Designing a minibinder against RimM

The surface in question on ribosome maturation factor RimM, from Bacillota, is made of strands, neighbouring loops and a stretch of helix. It offers a small nonpolar patch of phenylalanine, valine and proline, set among basic and acidic side chains.

Target sequence: MFDYITVGEITATFGVRGEVKVIPYTDFPERFEKTRKFFLNKDGLLREVWIERAAIREKDVILKIKGIDTPEEAAEYRRALLQIPPDEVWPLPPDSYYRFQIIGLTVTTADGVALGRVADILETGSNDVYVVRDNEKREYLIPALKDVIKDIDLEKGLMVIQPLPGLLEE

The starting minibinder, 70 residues long: RRRGYTPEELRRDAFGYLRVLAELRGPAEEVLEDLIIVLERMIEEGAEPEDVARLARELGEEYARILAAR

Predicted structure:
């Protein structure tokens, strides 16, 4: 949980005063109206930047970045990524979580039996499946169902499950 | 003191912008839509509508030449 989170990519210049077009990588593009500071990542080089204004459009976001004032300057940042620290992500509704919040959680049963840590999430058309791996490399496939996932405590780094019959017999 | 644009400033800024947009080789429809929005903002910022209308025609002609040369 150390990497910055990408929330958008600069795709083009806009206007005569150095604005940029950004394709959002977040489901919550309204963050660009509230977040003033981002990190620009161009080819692995990270630069702190400040947003003067944002305009959310149907297909993209138009940003004015402080200190980028001409189309030529803005064009130099084509393909640059806009990033934020993980602790600044947009809040999800209750009981919804980003992938990075779930990976690495310690998983126990409601009875206190430790199963390991979440190593991966398998995305399906209906419910996700958490891959939980222990120190002996055994894997448990835990469906993300309301009856199975009893609690997630991000501050403690803990996921509590109630396993389905037979899930843990191995 | 000074408000708005001189005709020289309009031409410099607008053609500079078009040159950068054309080098990106995006869809022509998007280029034209963005140009229209930017020209409207120039009027809101004090450019004379007549100067902008003439500029719009010149920009359209230049963009057409750029596309044709590809």
């Amino acid at each position: 949980m150390f990497d910055y989170i990408t929330v958008g990519e600069i795709t083009a210049t806009f206007g005569v005063r150095g604005e940029v077009k950004v394709i959002p990588y977040t489901d919550f593009p309204e963050r660009f109206e509230k977040t003033r500071k981002f990190f620009l990542n161009k080819d692995g080089l990270l630069r702190e930047v400040w947003i003067e204004r944002a305009a959310i459009r149907e297909k993209d976001v138009i940003l004015k970045i402080k200190g980028i004032d001409t189309p030529e300057e803005a064009a130099e940042y084509r393909r640059a990524l806009l990033q934020i620290p993980p602790d600044e992500v947009w809040p999800l509704p209750p009981d919804s979580y980003y992938r990075f919040q779930i990976i690495g959680l310690t998983v126990t049963t409601a009875d206190g039996v430790a199963l390991g840590r979440v190593a991966d999430i398998l995305e399906t058309g209906s419910n996700d499946v958490y891959v939980v791996r222990d120190n002996e490399k055994r894997e448990y496939l835990i469906p993300a169902l309301k009856d199975v996932i009893k609690d997630i405590d991000l501050e403690k780094g803990l996921m509590v499950i109630q396993p389905l019959p037979g899930l843990l017999e191995e | 003191r000074r408000r708005g644009y001189t005709p020289e400033e309009l031409r410099r800024d607008a053609f500079g912008y078009l040159r950068v947009l054309a080098e990106l080789r995006g869809p022509a429809e998007e280029v034209l839509e963005d140009l229209i929005i930017v020209l409207e903002r120039m009027i809101e910022e004090g450019a004379e509508p007549e100067d902008v209308a003439r500029l719009a025609r010149e920009l359209g002609e230049e963009y057409a030449r750029i596309l044709a040369a590809r």

All structures and binding effects here are computed estimates, which only experiments could confirm. Each trial mutates the current lead, meaning the best design so far, and is compared with it. The first lead is the starting design, which the model cannot place reliably on RimM.

Trial 1. Y5Q, in a binder loop, lowers predicted affinity. Glutamine keeps a polar tip but gives up the aromatic ring. Neither design has a dependable position on the target, so no particular contact can be blamed.

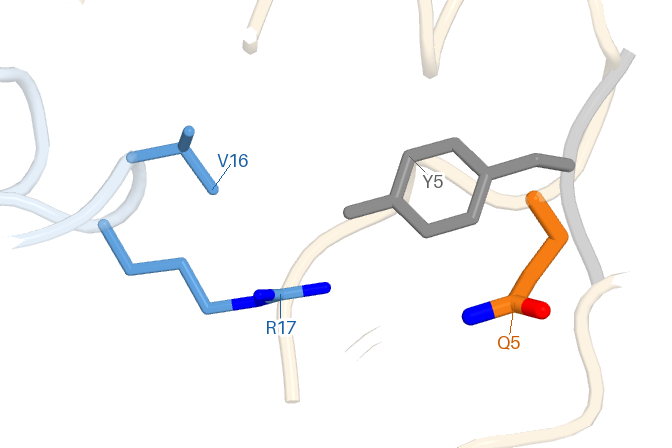
Y5Q near target Val16 and Arg17, with the old side chain gray, the new one orange and target residues blue. The close-ups each come from a single predicted structure, whose polar contacts are dashed; the discussion ignores those that don't recur across predictions.

Trial 2. Y17Q makes the same exchange in the binder's first helix, and the predicted effect is negative. A broad packing surface is removed, but with the binding mode still uncertain, its role cannot be read here.

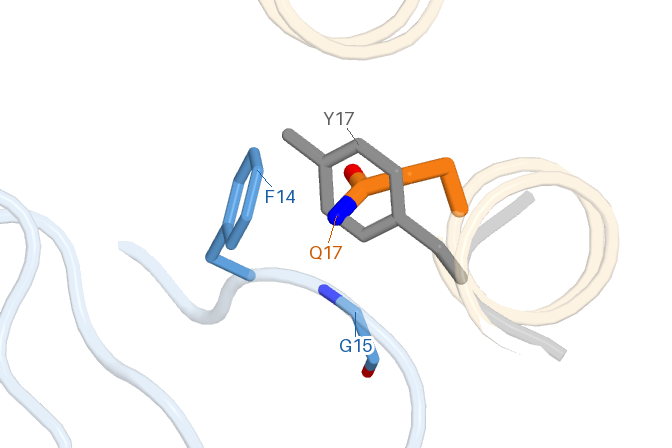
Y17Q with target Phe14 and Gly15, the old binder overlaid on the new pose.

Trial 3. L21Y, also in the first helix, is inferior by the score. Leucine gives way to a larger ring bearing a hydroxyl. The complex remains poorly defined and offers no explanation.

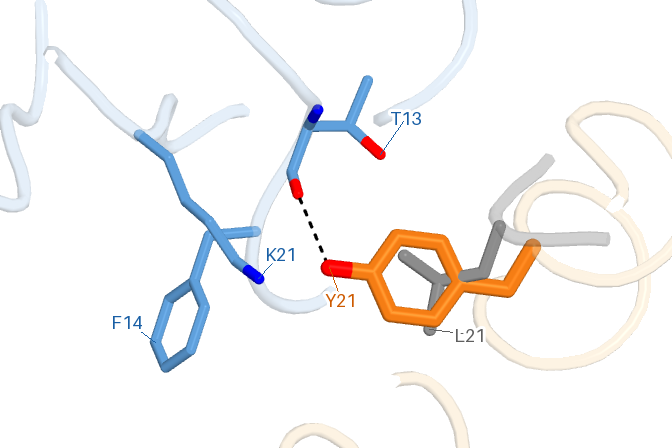
L21Y with target Thr13, Phe14 and Lys21.

Trial 4. L24G removes a side chain from the first helix and is predicted to be harmful. Glycine tends to destabilize helices, which is a possible cause, although there are no trustworthy contacts to compare.

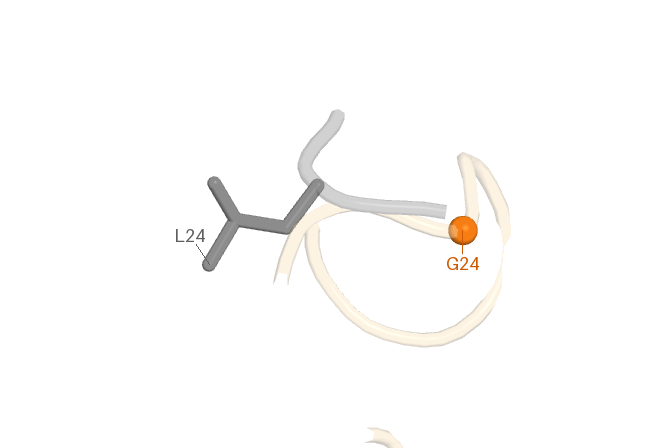
L24G, the old binder overlaid on the new pose, with no target residue near enough to draw.

Trial 5. With Y17V, the design is less likely to bind, by the model. Its placement is again unresolved. Both a polar and a small nonpolar replacement fall short of binder Tyr17, suggesting that the ring itself is useful.

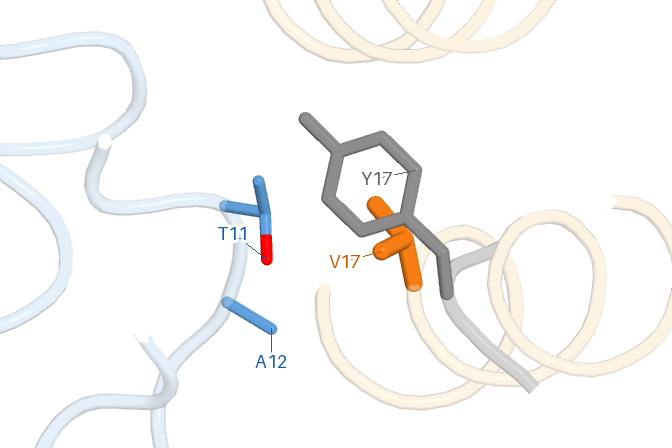
Y17V with target Thr11 and Ala12, the old binder overlaid on the new pose.

Trial 6. D34Y, in the binder's second helix, has a negative predicted effect. A small acid becomes a bulky aromatic, but neither version docks convincingly, so the cause is open. The starting design remains the current lead.

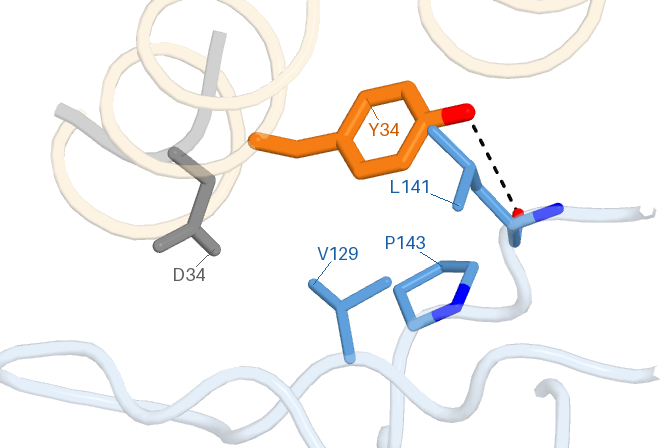
D34Y with target Val129, Leu141 and Pro143, the old binder overlaid on the new pose.

Trial 7. A14L enlarges a side chain in the first helix, and predicted affinity is far higher. The binder now takes up a well-defined position, although Leu14 only grazes target Val16. So light a contact hardly explains the gain; leucine may instead steady the binder's helices in an arrangement that fits RimM. A14L is carried forward.

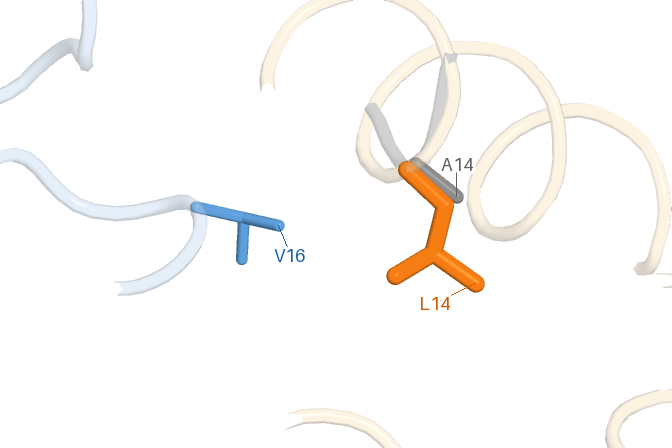
A14L beside target Val16.

Trial 8. D34T is predicted to be very harmful. In the current lead, binder Asp34 rests against target Phe14 and forms salt bridges with target Lys21 and Arg57. Threonine has no charge to offer this basic pair and is less suited to a helix, and the binder's placement becomes uncertain again.

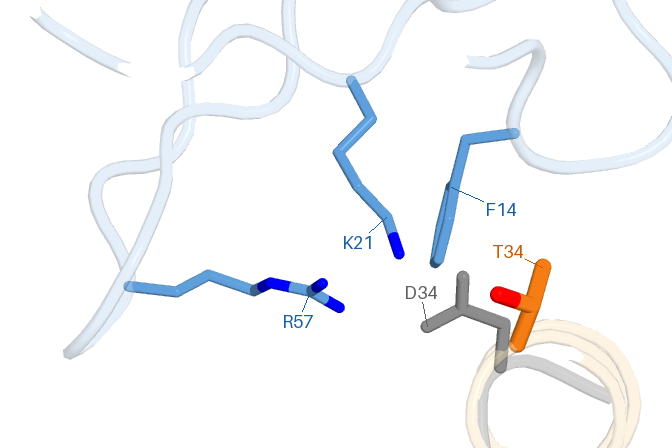
D34T with target Phe14, Lys21 and Arg57, the variant overlaid on the earlier pose.

Trial 9. I36A, in the second helix, is superior by the score. Neither isoleucine nor alanine touches the target consistently, so contacts do not account for this. Alanine's preference for helices may contribute. The current lead becomes A14L+I36A.

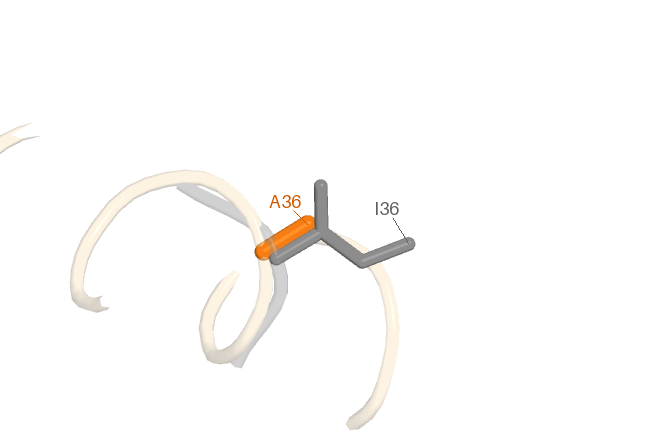
I36A, with no target residue near enough to draw.

Trial 10. I37W, at the next position, gives lower predicted affinity. Binder Ile37 lies against target Phe14, and tryptophan keeps that contact while reaching target Ala55 and Arg57. Elsewhere, however, binder Tyr5 loses its hydrogen bond to target Arg17, and binder Tyr17 and Val20 leave target Pro71. The large ring probably shifts the binder, costing more than it adds.

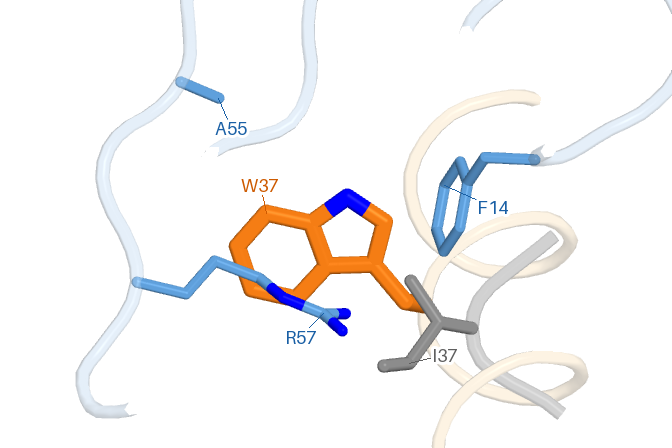
I37W with target Phe14, Ala55 and Arg57.

Trial 11. D34S leaves the design much less likely to bind, by the model. Serine is small and can form hydrogen bonds, but cannot reproduce aspartate's salt bridges to target Lys21 and Arg57. No reliable binding mode remains.

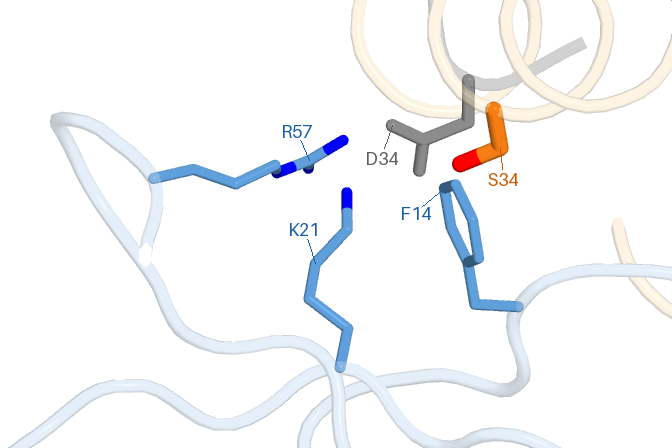
D34S with target Phe14, Lys21 and Arg57, the variant overlaid on the earlier pose.

Trial 12. For D34N, the predicted effect is strongly negative. Asparagine is nearly aspartate's shape but neutral, and even this exchange leaves the docking uncertain. Taken with the tyrosine, threonine and serine variants, it points to negative charge as the need beside target Lys21 and Arg57.

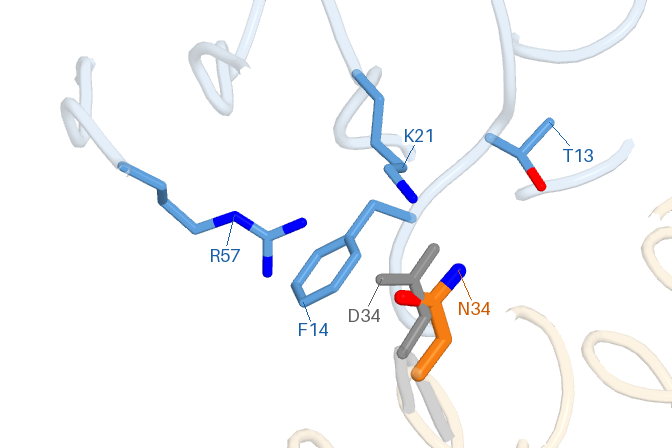
D34N with target Thr13, Phe14, Lys21 and Arg57.

Trial 13. V20A, in the first helix, is inferior by the score. Valine touches target Pro71 and Glu72, whereas alanine reaches only Pro71. Binder Tyr17 also loses its hydrogen bond to the backbone of target Gly15, so valine's bulk seems to help seat this helix.

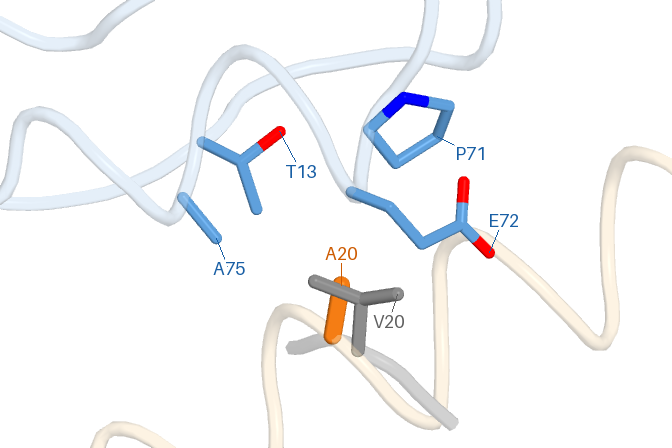
V20A with target Thr13, Pro71, Glu72 and Ala75.

Trial 14. L24E puts an acid in the first helix and is predicted to be helpful. Leucine contacts only target Ala12. Glutamate lies against target Ala12, Thr13 and Arg78, and hydrogen-bonds to both the backbone and side chain of Thr13. Binder Val20 also gains contact with that threonine, and binder Glu30 forms a salt bridge with target Lys21. The site apparently suits a long side chain that accepts hydrogen bonds, which neither leucine nor glycine supplies. L24E joins the current lead.

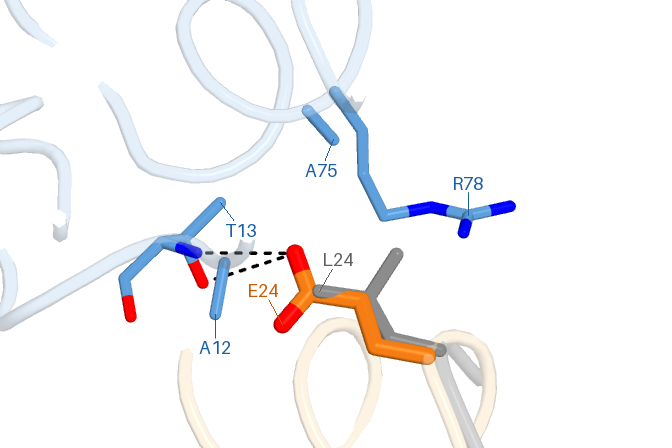
L24E with target Ala12, Thr13, Ala75 and Arg78.

Trial 15. With E45M, in the second helix, predicted affinity is lower. Glutamate's salt bridge to target Arg17 disappears, and methionine finds no lasting partner. Binder Met42 gains a contact with target Val16, but this appears too little to replace the charge pair.

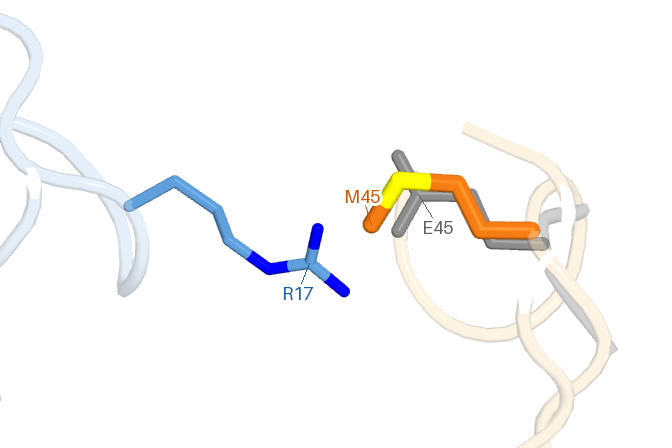
E45M beside target Arg17.

Trial 16. G16R, in the first helix, is predicted to be harmless, leaving the design about level with the current lead. Glycine only brushes target Glu72, while arginine forms a salt bridge with it and leans on target Thr70. Binder Tyr17 loses contact with target Pro71, which may cancel the gain. The mutation is not kept.

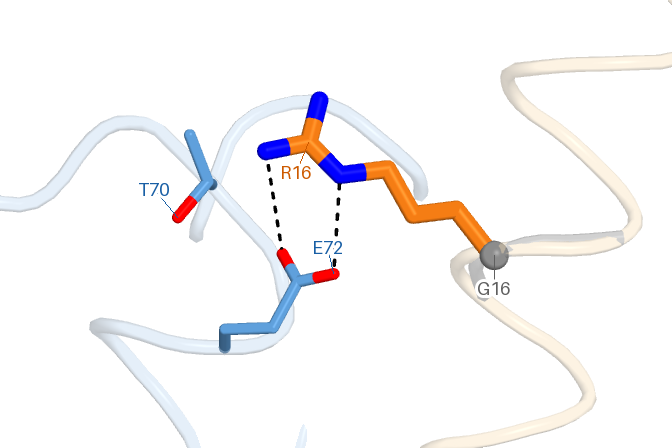
G16R with target Thr70 and Glu72.

Trial 17. V38R, in the second helix, is far inferior by the score. Valine fits against target Phe14 and Gly15, whereas the arginine variant cannot be placed with confidence. A long, charged side chain probably has too little room in this nonpolar contact.

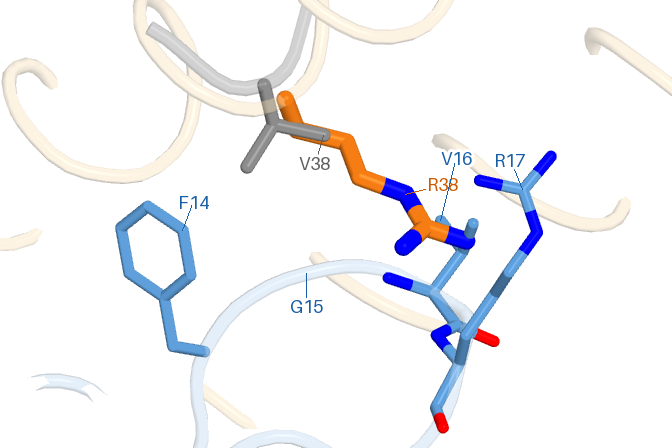
V38R with target Phe14, Gly15, Val16 and Arg17, the variant overlaid on the earlier pose.

The best design overall is A14L+L24E+I36A, with a confidently modelled interface and far higher predicted affinity than the start.

Final sequence: RRRGYTPEELRRDLFGYLRVLAEERGPAEEVLEDLAIVLERMIEEGAEPEDVARLARELGEEYARILAAR

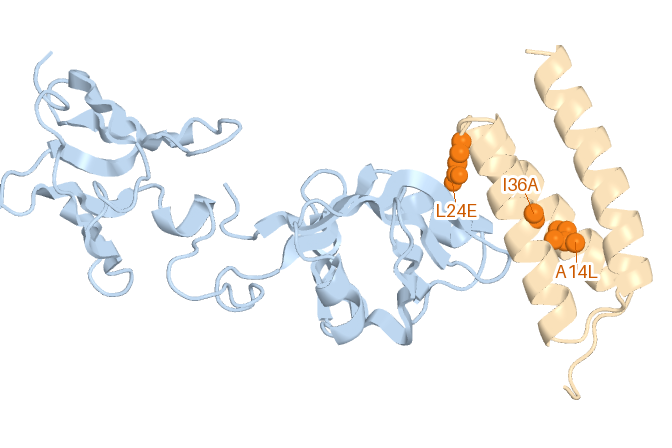
The final complex, with RimM pale blue, the binder pale orange and the side chains changed by A14L+L24E+I36A as orange spheres.

The predictions favor a binder that covers target Phe14, Gly15, Val16 and Pro71 with closely fitted side chains. An aromatic at binder position 17 suits this patch, with tyrosine spanning it and hydrogen-bonding to the Gly15 backbone. Medium-sized nonpolar residues at binder positions 20, 37 and 38 complete the packing. Leucine at 14 and alanine at 36 are also favored, probably through the binder's own structure.

Around this patch, the predictions favor complementary polar groups. The clearest requirement is binder Asp34 facing target Lys21 and Arg57. Binder Glu45 and Tyr5 engage target Arg17, and binder Glu24 accepts hydrogen bonds from target Thr13. Binder Arg19, Glu30 and Arg41 pair with target Glu72, Lys21 and Glu19, respectively, though these pairs are untested and Arg41 also lies near the like charge of target Arg53.

The changes to avoid in the binder, by the model, are neutralizing position 34 or 45, giving up tyrosine at 5 or 17, shrinking 20 or 24, placing a large aromatic at 21 or 37, and putting arginine at 38. A new contact is best judged together with what it disturbs across the rest of the interface.